# Side-chain replacements in an antibody Fv against a Halorubrum metal-binding protein

The surface covered by the antibody Fv was a largely helical face of a Halorubrum metal-binding protein, interrupted by a short loop and mixing acidic groups with exposed hydrophobic side chains.

Target sequence: MRKKELVQTHALLLEATQYLIENENMPAEMISTYYALDVRPSSIHKSKQNHYEAITVLGNSIERWIEQTHTKNVDHPVN

Starting design: VH: EVQLVESGGGLVQPGGSLRLSCAASGFTVKDYFMHWVRQAPGKGLEWVASINPDLGFIYYADSVKGRFTISADTSKNTAYLQMNSLRAEDTAVYYCARPGTGPGSGSAMAYWGQGTLVTVSS VL: DIQMTQSPSSLSASVGDRVTITCRASQSILNLLAWYQQKPGKAPKLLIYSATRLQSGVPSRFSGSRSGTDFTLTISSLQPEDFATYYCQQLFLEGGVQYTFGQGTKVEIK

A model of the two together, with the target as the first chain:
Amino acid sequence: MRKKELVQTHALLLEATQYLIENENMPAEMISTYYALDVRPSSIHKSKQNHYEAITVLGNSIERWIEQTHTKNVDHPVN
Amino acid sequence: EVQLVESGGGLVQPGGSLRLSCAASGFTVKDYFMHWVRQAPGKGLEWVASINPDLGFIYYADSVKGRFTISADTSKNTAYLQMNSLRAEDTAVYYCARPGTGPGSGSAMAYWGQGTLVTVSS
Amino acid sequence: DIQMTQSPSSLSASVGDRVTITCRASQSILNLLAWYQQKPGKAPKLLIYSATRLQSGVPSRFSGSRSGTDFTLTISSLQPEDFATYYCQQLFLEGGVQYTFGQGTKVEIK
Repeated sequence: MRKKELVQTHALLLEATQYLIENENMPAEMISTYYALDVRPSSIHKSKQNHYEAITVLGNSIERWIEQTHTKNVDHPVN
Repeated sequence: EVQLVESGGGLVQPGGSLRLSCAASGFTVKDYFMHWVRQAPGKGLEWVASINPDLGFIYYADSVKGRFTISADTSKNTAYLQMNSLRAEDTAVYYCARPGTGPGSGSAMAYWGQGTLVTVSS
Repeated sequence: DIQMTQSPSSLSASVGDRVTITCRASQSILNLLAWYQQKPGKAPKLLIYSATRLQSGVPSRFSGSRSGTDFTLTISSLQPEDFATYYCQQLFLEGGVQYTFGQGTKVEIK
């Protein structure tokens, strides 16, 4: 994938993550690893590998949240 | 109806230990970040620790790292705060709290228990 | 590393007054600021989350707004039950997860 396309994908995933945090109830704590990378879509001077890692971390965070929200734990009683 | 009930507070000498419990009802503890927040007498609120059991996240305030351990027992629907090496400055009411489920409320503390008092003095 | 300033530390007001309380955060990428009310001997109560959103069951006289790193809680017409201490709270994600509360604003009857 070309760097321009990686940066665009990075921006899209960040916007999707922000939407989930602000308009669903995704805990923002789940993206602390992304913040630690210190790579943003505007970091155009950083490498393709930096943006690829940022995309992977955001994607993993979204996937974990969707899986938790979707699969509801039916084995736990409601007290 | 979401309810949180703290227990285990009391009087303890400096250097001692105490275990606080947060018994939850109306929701499953394993699915949420659970928070401990304390308030020293006449002072403001101070975050202490957080856990999300299902996702495996655990965070501590710098003031308690190495002395306090947060945990959860999902079979009892209860979060815990083990407090070791207690100091006078740990004297506070300790609250547990849970985030909301409304849009954008996942990192706010929407539900609170009544608090349990911990007094550390000789 | 955490820079959160809440002002004023106290204020006196009459029933019917418009009250504003300000919280300045050092940095925010997300609208992760919340406002809480606390009465003596009681747990905090969430009023506003995501800087501007009203929590369910909170009267509409409470509102939140943001301008850059300045966050404001407004009570449009103060009621007798609104005399309390108010806290802002922000979640910081840089360097790990950290929750920070403002030092509080005590609203007293005049």

All structures and outcomes here came from computation, and no affinity was measured. Numbering is sequential along each chain rather than by an antibody scheme. Binder residues are labelled heavy or light, and all others belong to the target.

Initially, heavy CDR-H3 lay along target residues 22 to 29, CDR-H2 met M30, R64 and Q68, and the light chain reached Q18, A28, I31 and Y35. Both chains converged on E29. This was the first working design, the best so far against which a step was judged.

## Step 1

With heavy K30->R, G104->E and S107->N and light R53->P, predicted engagement was severely impaired. No reliable pose emerged. Heavy G104 had formed backbone hydrogen bonds with target E22 and E24, heavy S107 had bonded to A28 and E29, and light R53 to E22 and N23. Adding a carboxylate while removing an arginine plausibly suited this acidic stretch poorly.

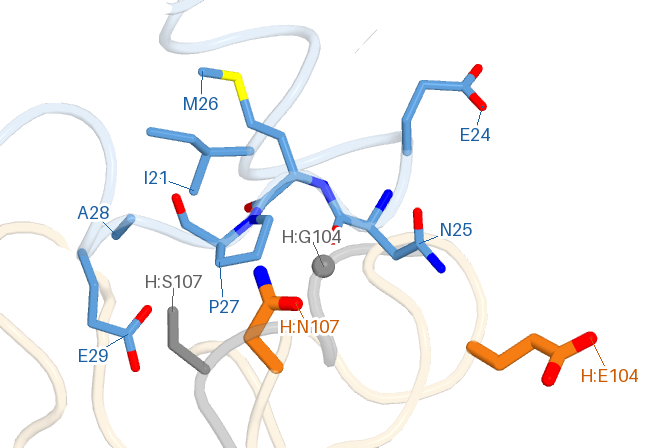
Heavy S107->N and G104->E are overlaid on the earlier pose near target E24, A28 and E29, with old side chains gray, new ones orange and target residues blue. Dashes in these pictures mark polar contacts in a single prediction; the text goes by what most predictions agree on, which may be fewer bonds.

## Step 2

Heavy G100->K with light L30->G, L32->V and Y99->E was expected to make binding much weaker. The variant could not be placed with confidence. Light L30 and L32 had rested against target Q18 and A28, and both became smaller. Light Y99 had hydrogen-bonded to E29, which a glutamate would probably repel.

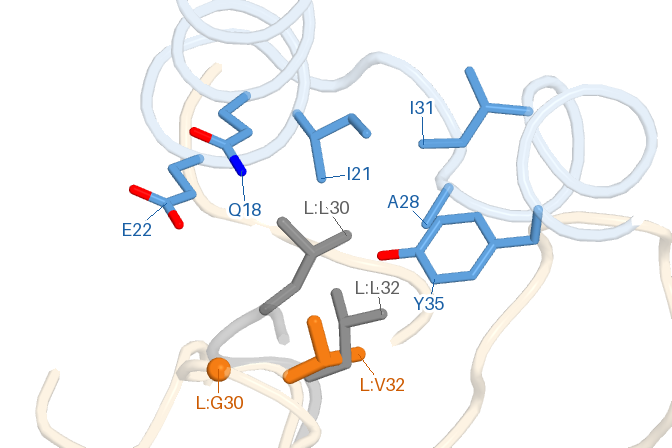
Light L30->G and L32->V are overlaid on the earlier pose near target Q18, I21 and A28.

## Step 3

Heavy T28->D, D31->N and N52->Y made the modelled binder stick more tightly. Heavy D28 gained a hydrogen bond to target H76, heavy N31 settled against K72, and heavy Y52 brushed P27, W65, Q68 and K72. Heavy Y59 lost its bond to S32. Broader coverage of this helix may explain the gain, although no replacement was isolated. All three entered the working design.

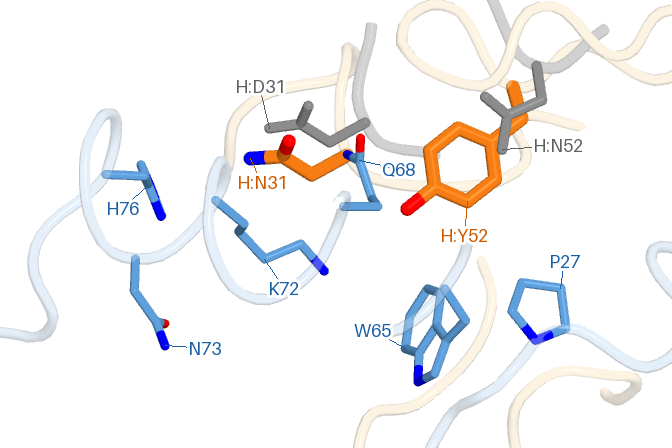
Heavy D31->N and N52->Y are shown with target P27, W65, Q68 and K72.

## Step 4

The variant with heavy F33->Y and Y59->L and light L32->F behaved computationally as a badly compromised binder. Its placement was uncertain. Heavy F33 had lain against target P27 and E29, heavy Y59 against E29, and light L32 against A28. The added hydroxyl or the larger light-chain ring may have crowded this patch.

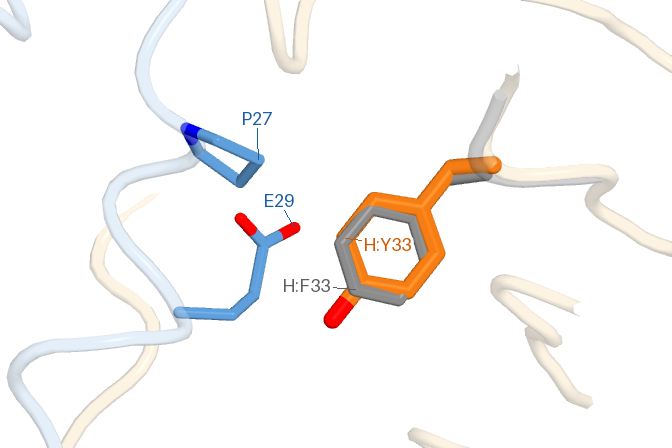
Heavy F33->Y is overlaid on the earlier pose beside target P27 and E29.

## Step 5

For heavy G102->V and G106->N with light R53->E, the predicted verdict was a loss. Heavy V102 only grazed target N25, as the glycine had, while heavy N106 gained hydrogen bonds there and heavy D54 bonded to Q68. However, light E53 gave up the arginine's bonds to E22 and N23, and heavy G104 lost its bond to E24. The charge reversal beside acidic residues may have outweighed the gains.

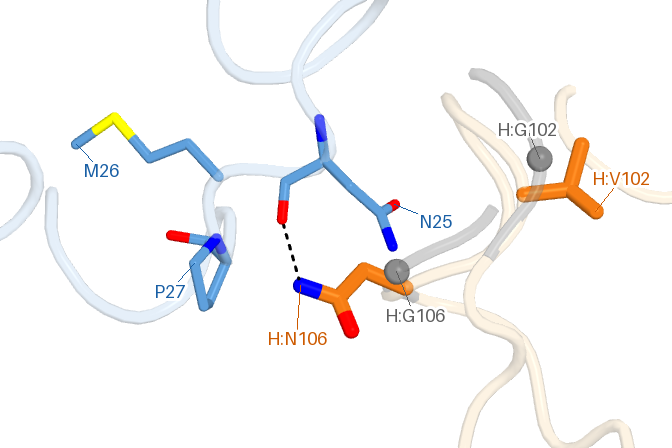
Heavy G106->N and G102->V are shown with target N25, M26 and P27.

## Step 6

With heavy L55->W, T101->Y and P103->K and light L32->I, modelled engagement was greatly impaired. The pose shifted. Heavy W55 retained target M30 but lost the leucine's Q68 contact and backbone bond to R64. Heavy Y101 traded a backbone bond to N25 for contact with P27, heavy K103 left N23, and light I32 stayed on A28. Heavy G104 lost both backbone bonds, suggesting that CDR-H3 no longer matched the target's shape.

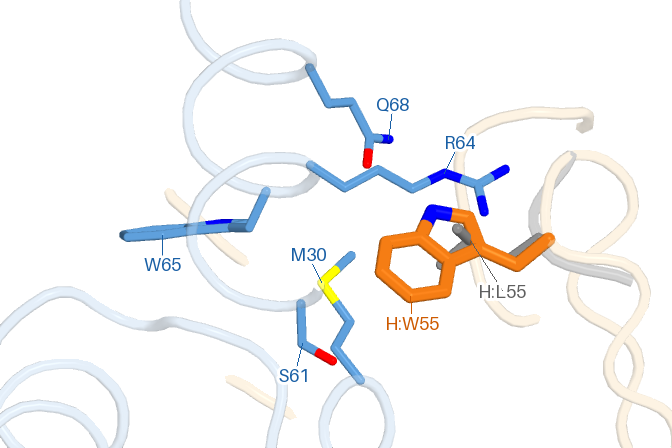
Heavy L55->W is shown near target M30, R64 and Q68, with the old binder laid onto the new pose.

## Step 7

Heavy D54->K, G100->S and G104->R with light L93->G was expected to weaken binding sharply. No dependable pose was found. Light G93 had no side chain to cover target A28 and Y35 as the leucine had. Heavy position 104 had now fared badly with either charge, so its backbone bonding may require glycine's small size or flexibility, though other replacements accompanied both attempts.

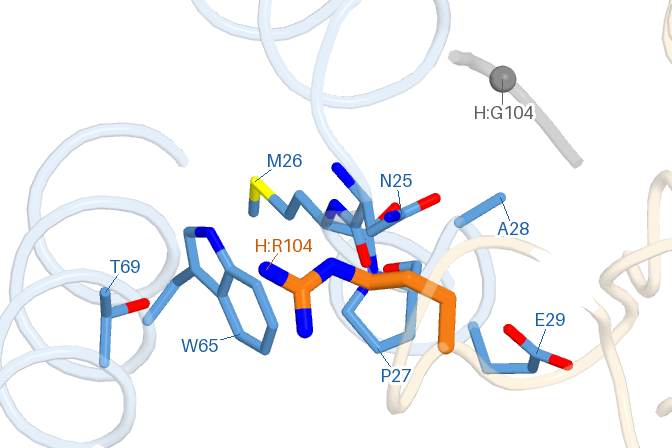
Heavy G104->R is overlaid on the earlier pose near target N25, M26 and P27.

## Step 8

Heavy D28->T and N31->D with light L30->F and N31->K left the binder predicted to stick about as before. Heavy T28 lost the bond to target H76, while heavy D31 kept K72 and bonded to Q68. Light F30 added I31 to its contacts with Q18 and I21, and light K31, like the asparagine, only skimmed E22. Small gains and losses may have cancelled, and nothing was carried forward.

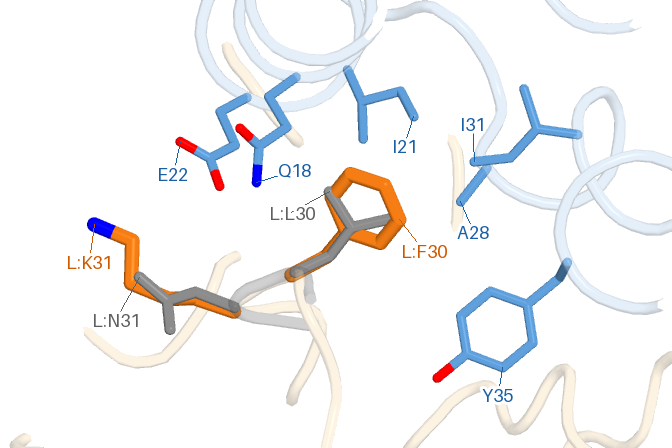
Light L30->F and N31->K are shown with target Q18, I21, E22 and I31.

## Step 9

The variant with heavy D28->K and F33->Y and light R53->H and L93->R behaved as a far poorer binder in the model. It had no trustworthy pose. Light R93 brought charge to a position that had covered target A28 and Y35, and light H53 probably lacked the reach to bond with E22 and N23. Heavy F33->Y again appeared in a steep decline without being tested alone.

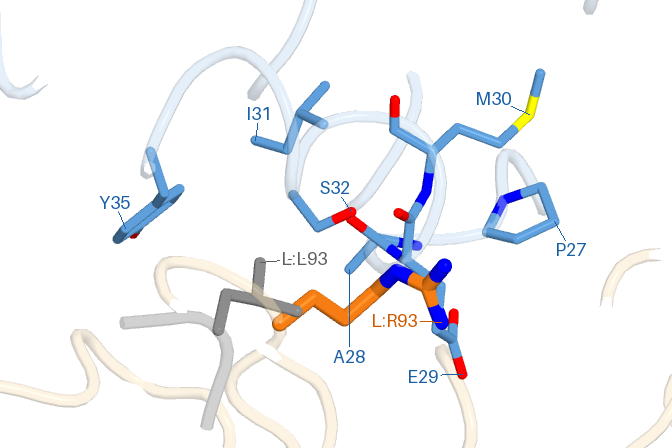
Light L93->R is overlaid on the earlier pose near target A28, I31 and Y35.

## Step 10

For heavy K30->R, G106->T and S107->R with light V97->H, the computed verdict was a large loss. The complex could not be modelled confidently. Heavy S107 had sat just beside target A28 and E29, and light V97 against E29. Larger side chains may have crowded this glutamate, even though arginine offered a complementary charge.

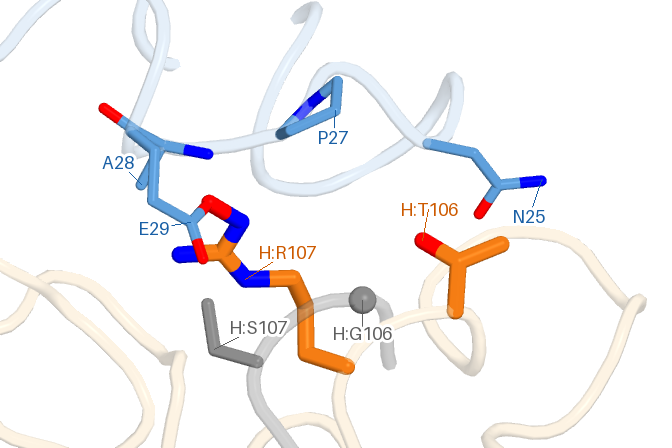
Heavy S107->R and G106->T are shown with target N25, P27, A28 and E29.

## Step 11

With heavy L55->F, F57->Q, Y59->R and G106->T, predicted engagement was strongly impaired. Heavy F55 lost the backbone bond to target R64, heavy Q57 abandoned M30, and heavy R59 exchanged contact with E29 for a bond to S32. Heavy T106 gained contact with N25 and a bond to the M26 backbone. Reduced nonpolar cover of M30 may have contributed, but the contacts did not fully explain so large a drop.

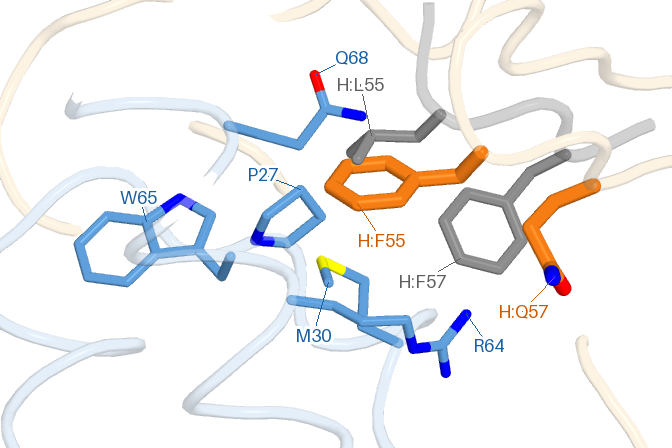
Heavy L55->F and F57->Q are shown with target M30, R64 and Q68.

## Step 12

Heavy N31->E and G100->N with light R53->H and V97->W was expected to make binding far weaker. No pose was credible. The replacements affected heavy-chain contacts with target K72 and N25 and the light R53 bonds to E22 and N23. Light W97, much bulkier than valine, may not have fitted beside E29.

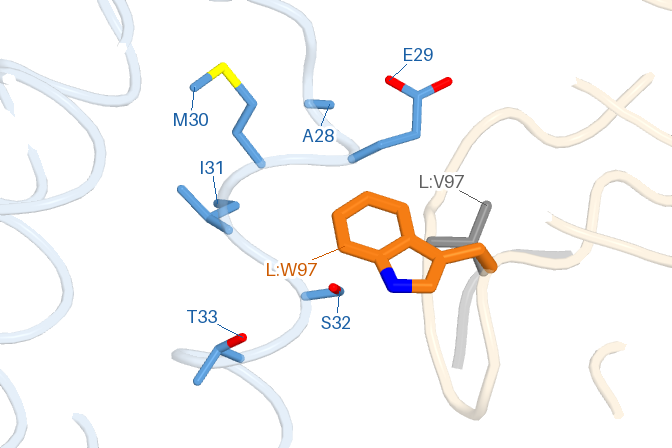
Light V97->W is overlaid on the earlier pose near target A28, E29 and S32.

## Step 13

Heavy D28->T and N31->D with light L30->F left the modelled binder sticking much as before. Heavy T28 kept a bond to target H76, heavy D31 bonded to Q68, and light F30 extended to I31 and Y35. The match with step 8 implied that light N31->K mattered little. Heavy Y52 may have supplied the gain of step 3, unless light F30 offset the two reversions. The working design was unchanged.

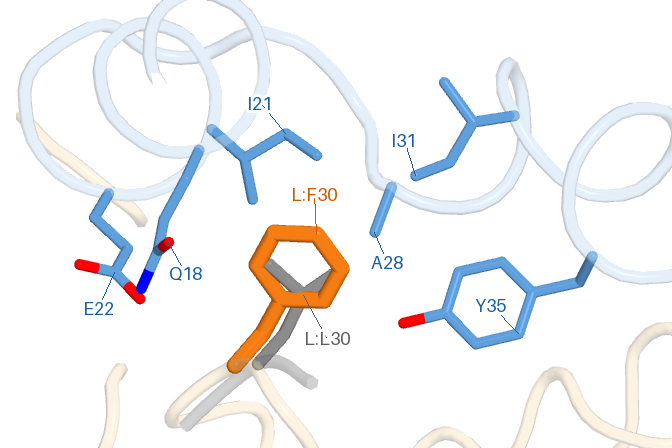
Light L30->F is shown with target Q18, I21, I31 and Y35.

## Step 14

The variant with heavy F57->M and G106->S and light I29->T and L93->Y behaved as an improved binder in the prediction. Heavy M57 preserved contact with target M30, and light Y93 covered I31 as well as A28 and Y35, although light T29 withdrew from Q18 and Y35. Heavy S106 met N25 and bonded to the M26 backbone, while heavy S105 gained bonds to N25.

Wider aromatic cover and better loop bonding may both have helped. Heavy T106 had made similar contacts in step 11, so those alone did not ensure a gain. All four replacements entered the working design.

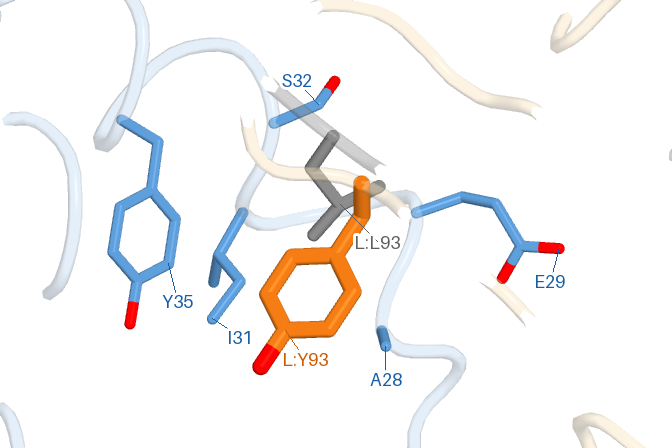
Light L93->Y is shown with target A28, I31 and Y35.

## Step 15

For heavy D28->N, Y52->L, G102->Q and S106->G, the predicted verdict was a steep loss. Heavy N28 removed a like charge near target D75, but heavy L52 could not reproduce the tyrosine's hydrogen bond to Q68. Heavy Q102 and G106 lost bonds to N25 and M26, respectively, and heavy N31 and L55 lost their hold on Q68. Loosening both helix and loop contacts probably outweighed any electrostatic relief.

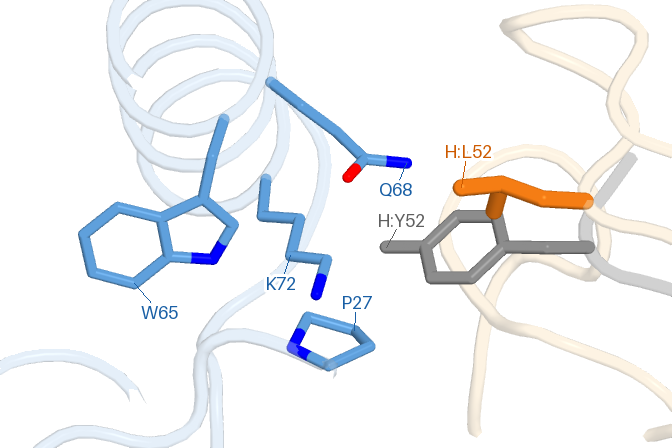
Heavy Y52->L is shown with target P27, W65, Q68 and K72.

## Final design and requirements of the target

The best design was that of step 14, carrying heavy T28->D, D31->N, N52->Y, F57->M and G106->S and light I29->T and L93->Y. It was predicted to bind far better than the start, with moderate confidence in its interface.

Final design: VH: EVQLVESGGGLVQPGGSLRLSCAASGFDVKNYFMHWVRQAPGKGLEWVASIYPDLGMIYYADSVKGRFTISADTSKNTAYLQMNSLRAEDTAVYYCARPGTGPGSSSAMAYWGQGTLVTVSS VL: DIQMTQSPSSLSASVGDRVTITCRASQSTLNLLAWYQQKPGKAPKLLIYSATRLQSGVPSRFSGSRSGTDFTLTISSLQPEDFATYYCQQLFYEGGVQYTFGQGTKVEIK

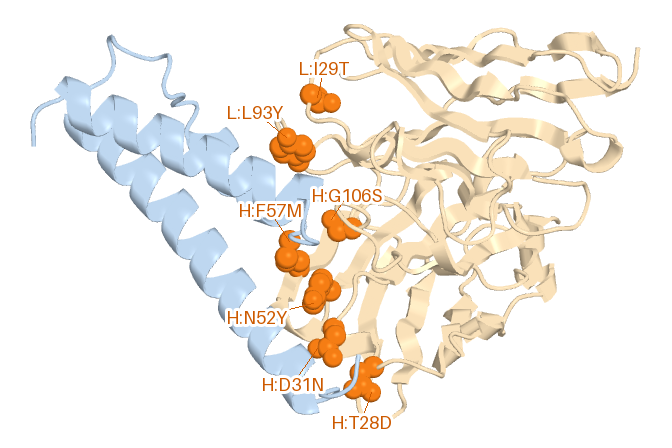
The final complex is shown with the target pale blue, the binder pale orange and side chains that differ from the start as orange spheres.

Because replacements came in groups, preferences at single positions remained inferences. Along target N23 to M26, the predictions favored a compact CDR-H3 rich in hydrogen bonds, with heavy G102, P103, G104, S105 and S106, supported by light R53 at N23. Around P27 and E29, they favored heavy F33 and Y59, a small heavy S107, compact light V97 and a hydrogen-bond donor at light Y99.

Target M30 suited nonpolar heavy L55 and methionine or phenylalanine at heavy 57. A28, I31 and Y35 suited a large uncharged residue such as light Y93, while Q18 and I21 accepted leucine or phenylalanine at light 30. Q68 took hydrogen bonds from heavy Y52 and N31, and D75 formed a salt bridge with heavy K30.

The predictions argued against replacing heavy G100, heavy G104 or light R53, enlarging heavy F33 or L55, crowding E29 or placing an acid beside it, and removing the nonpolar cover of M30 and Y35.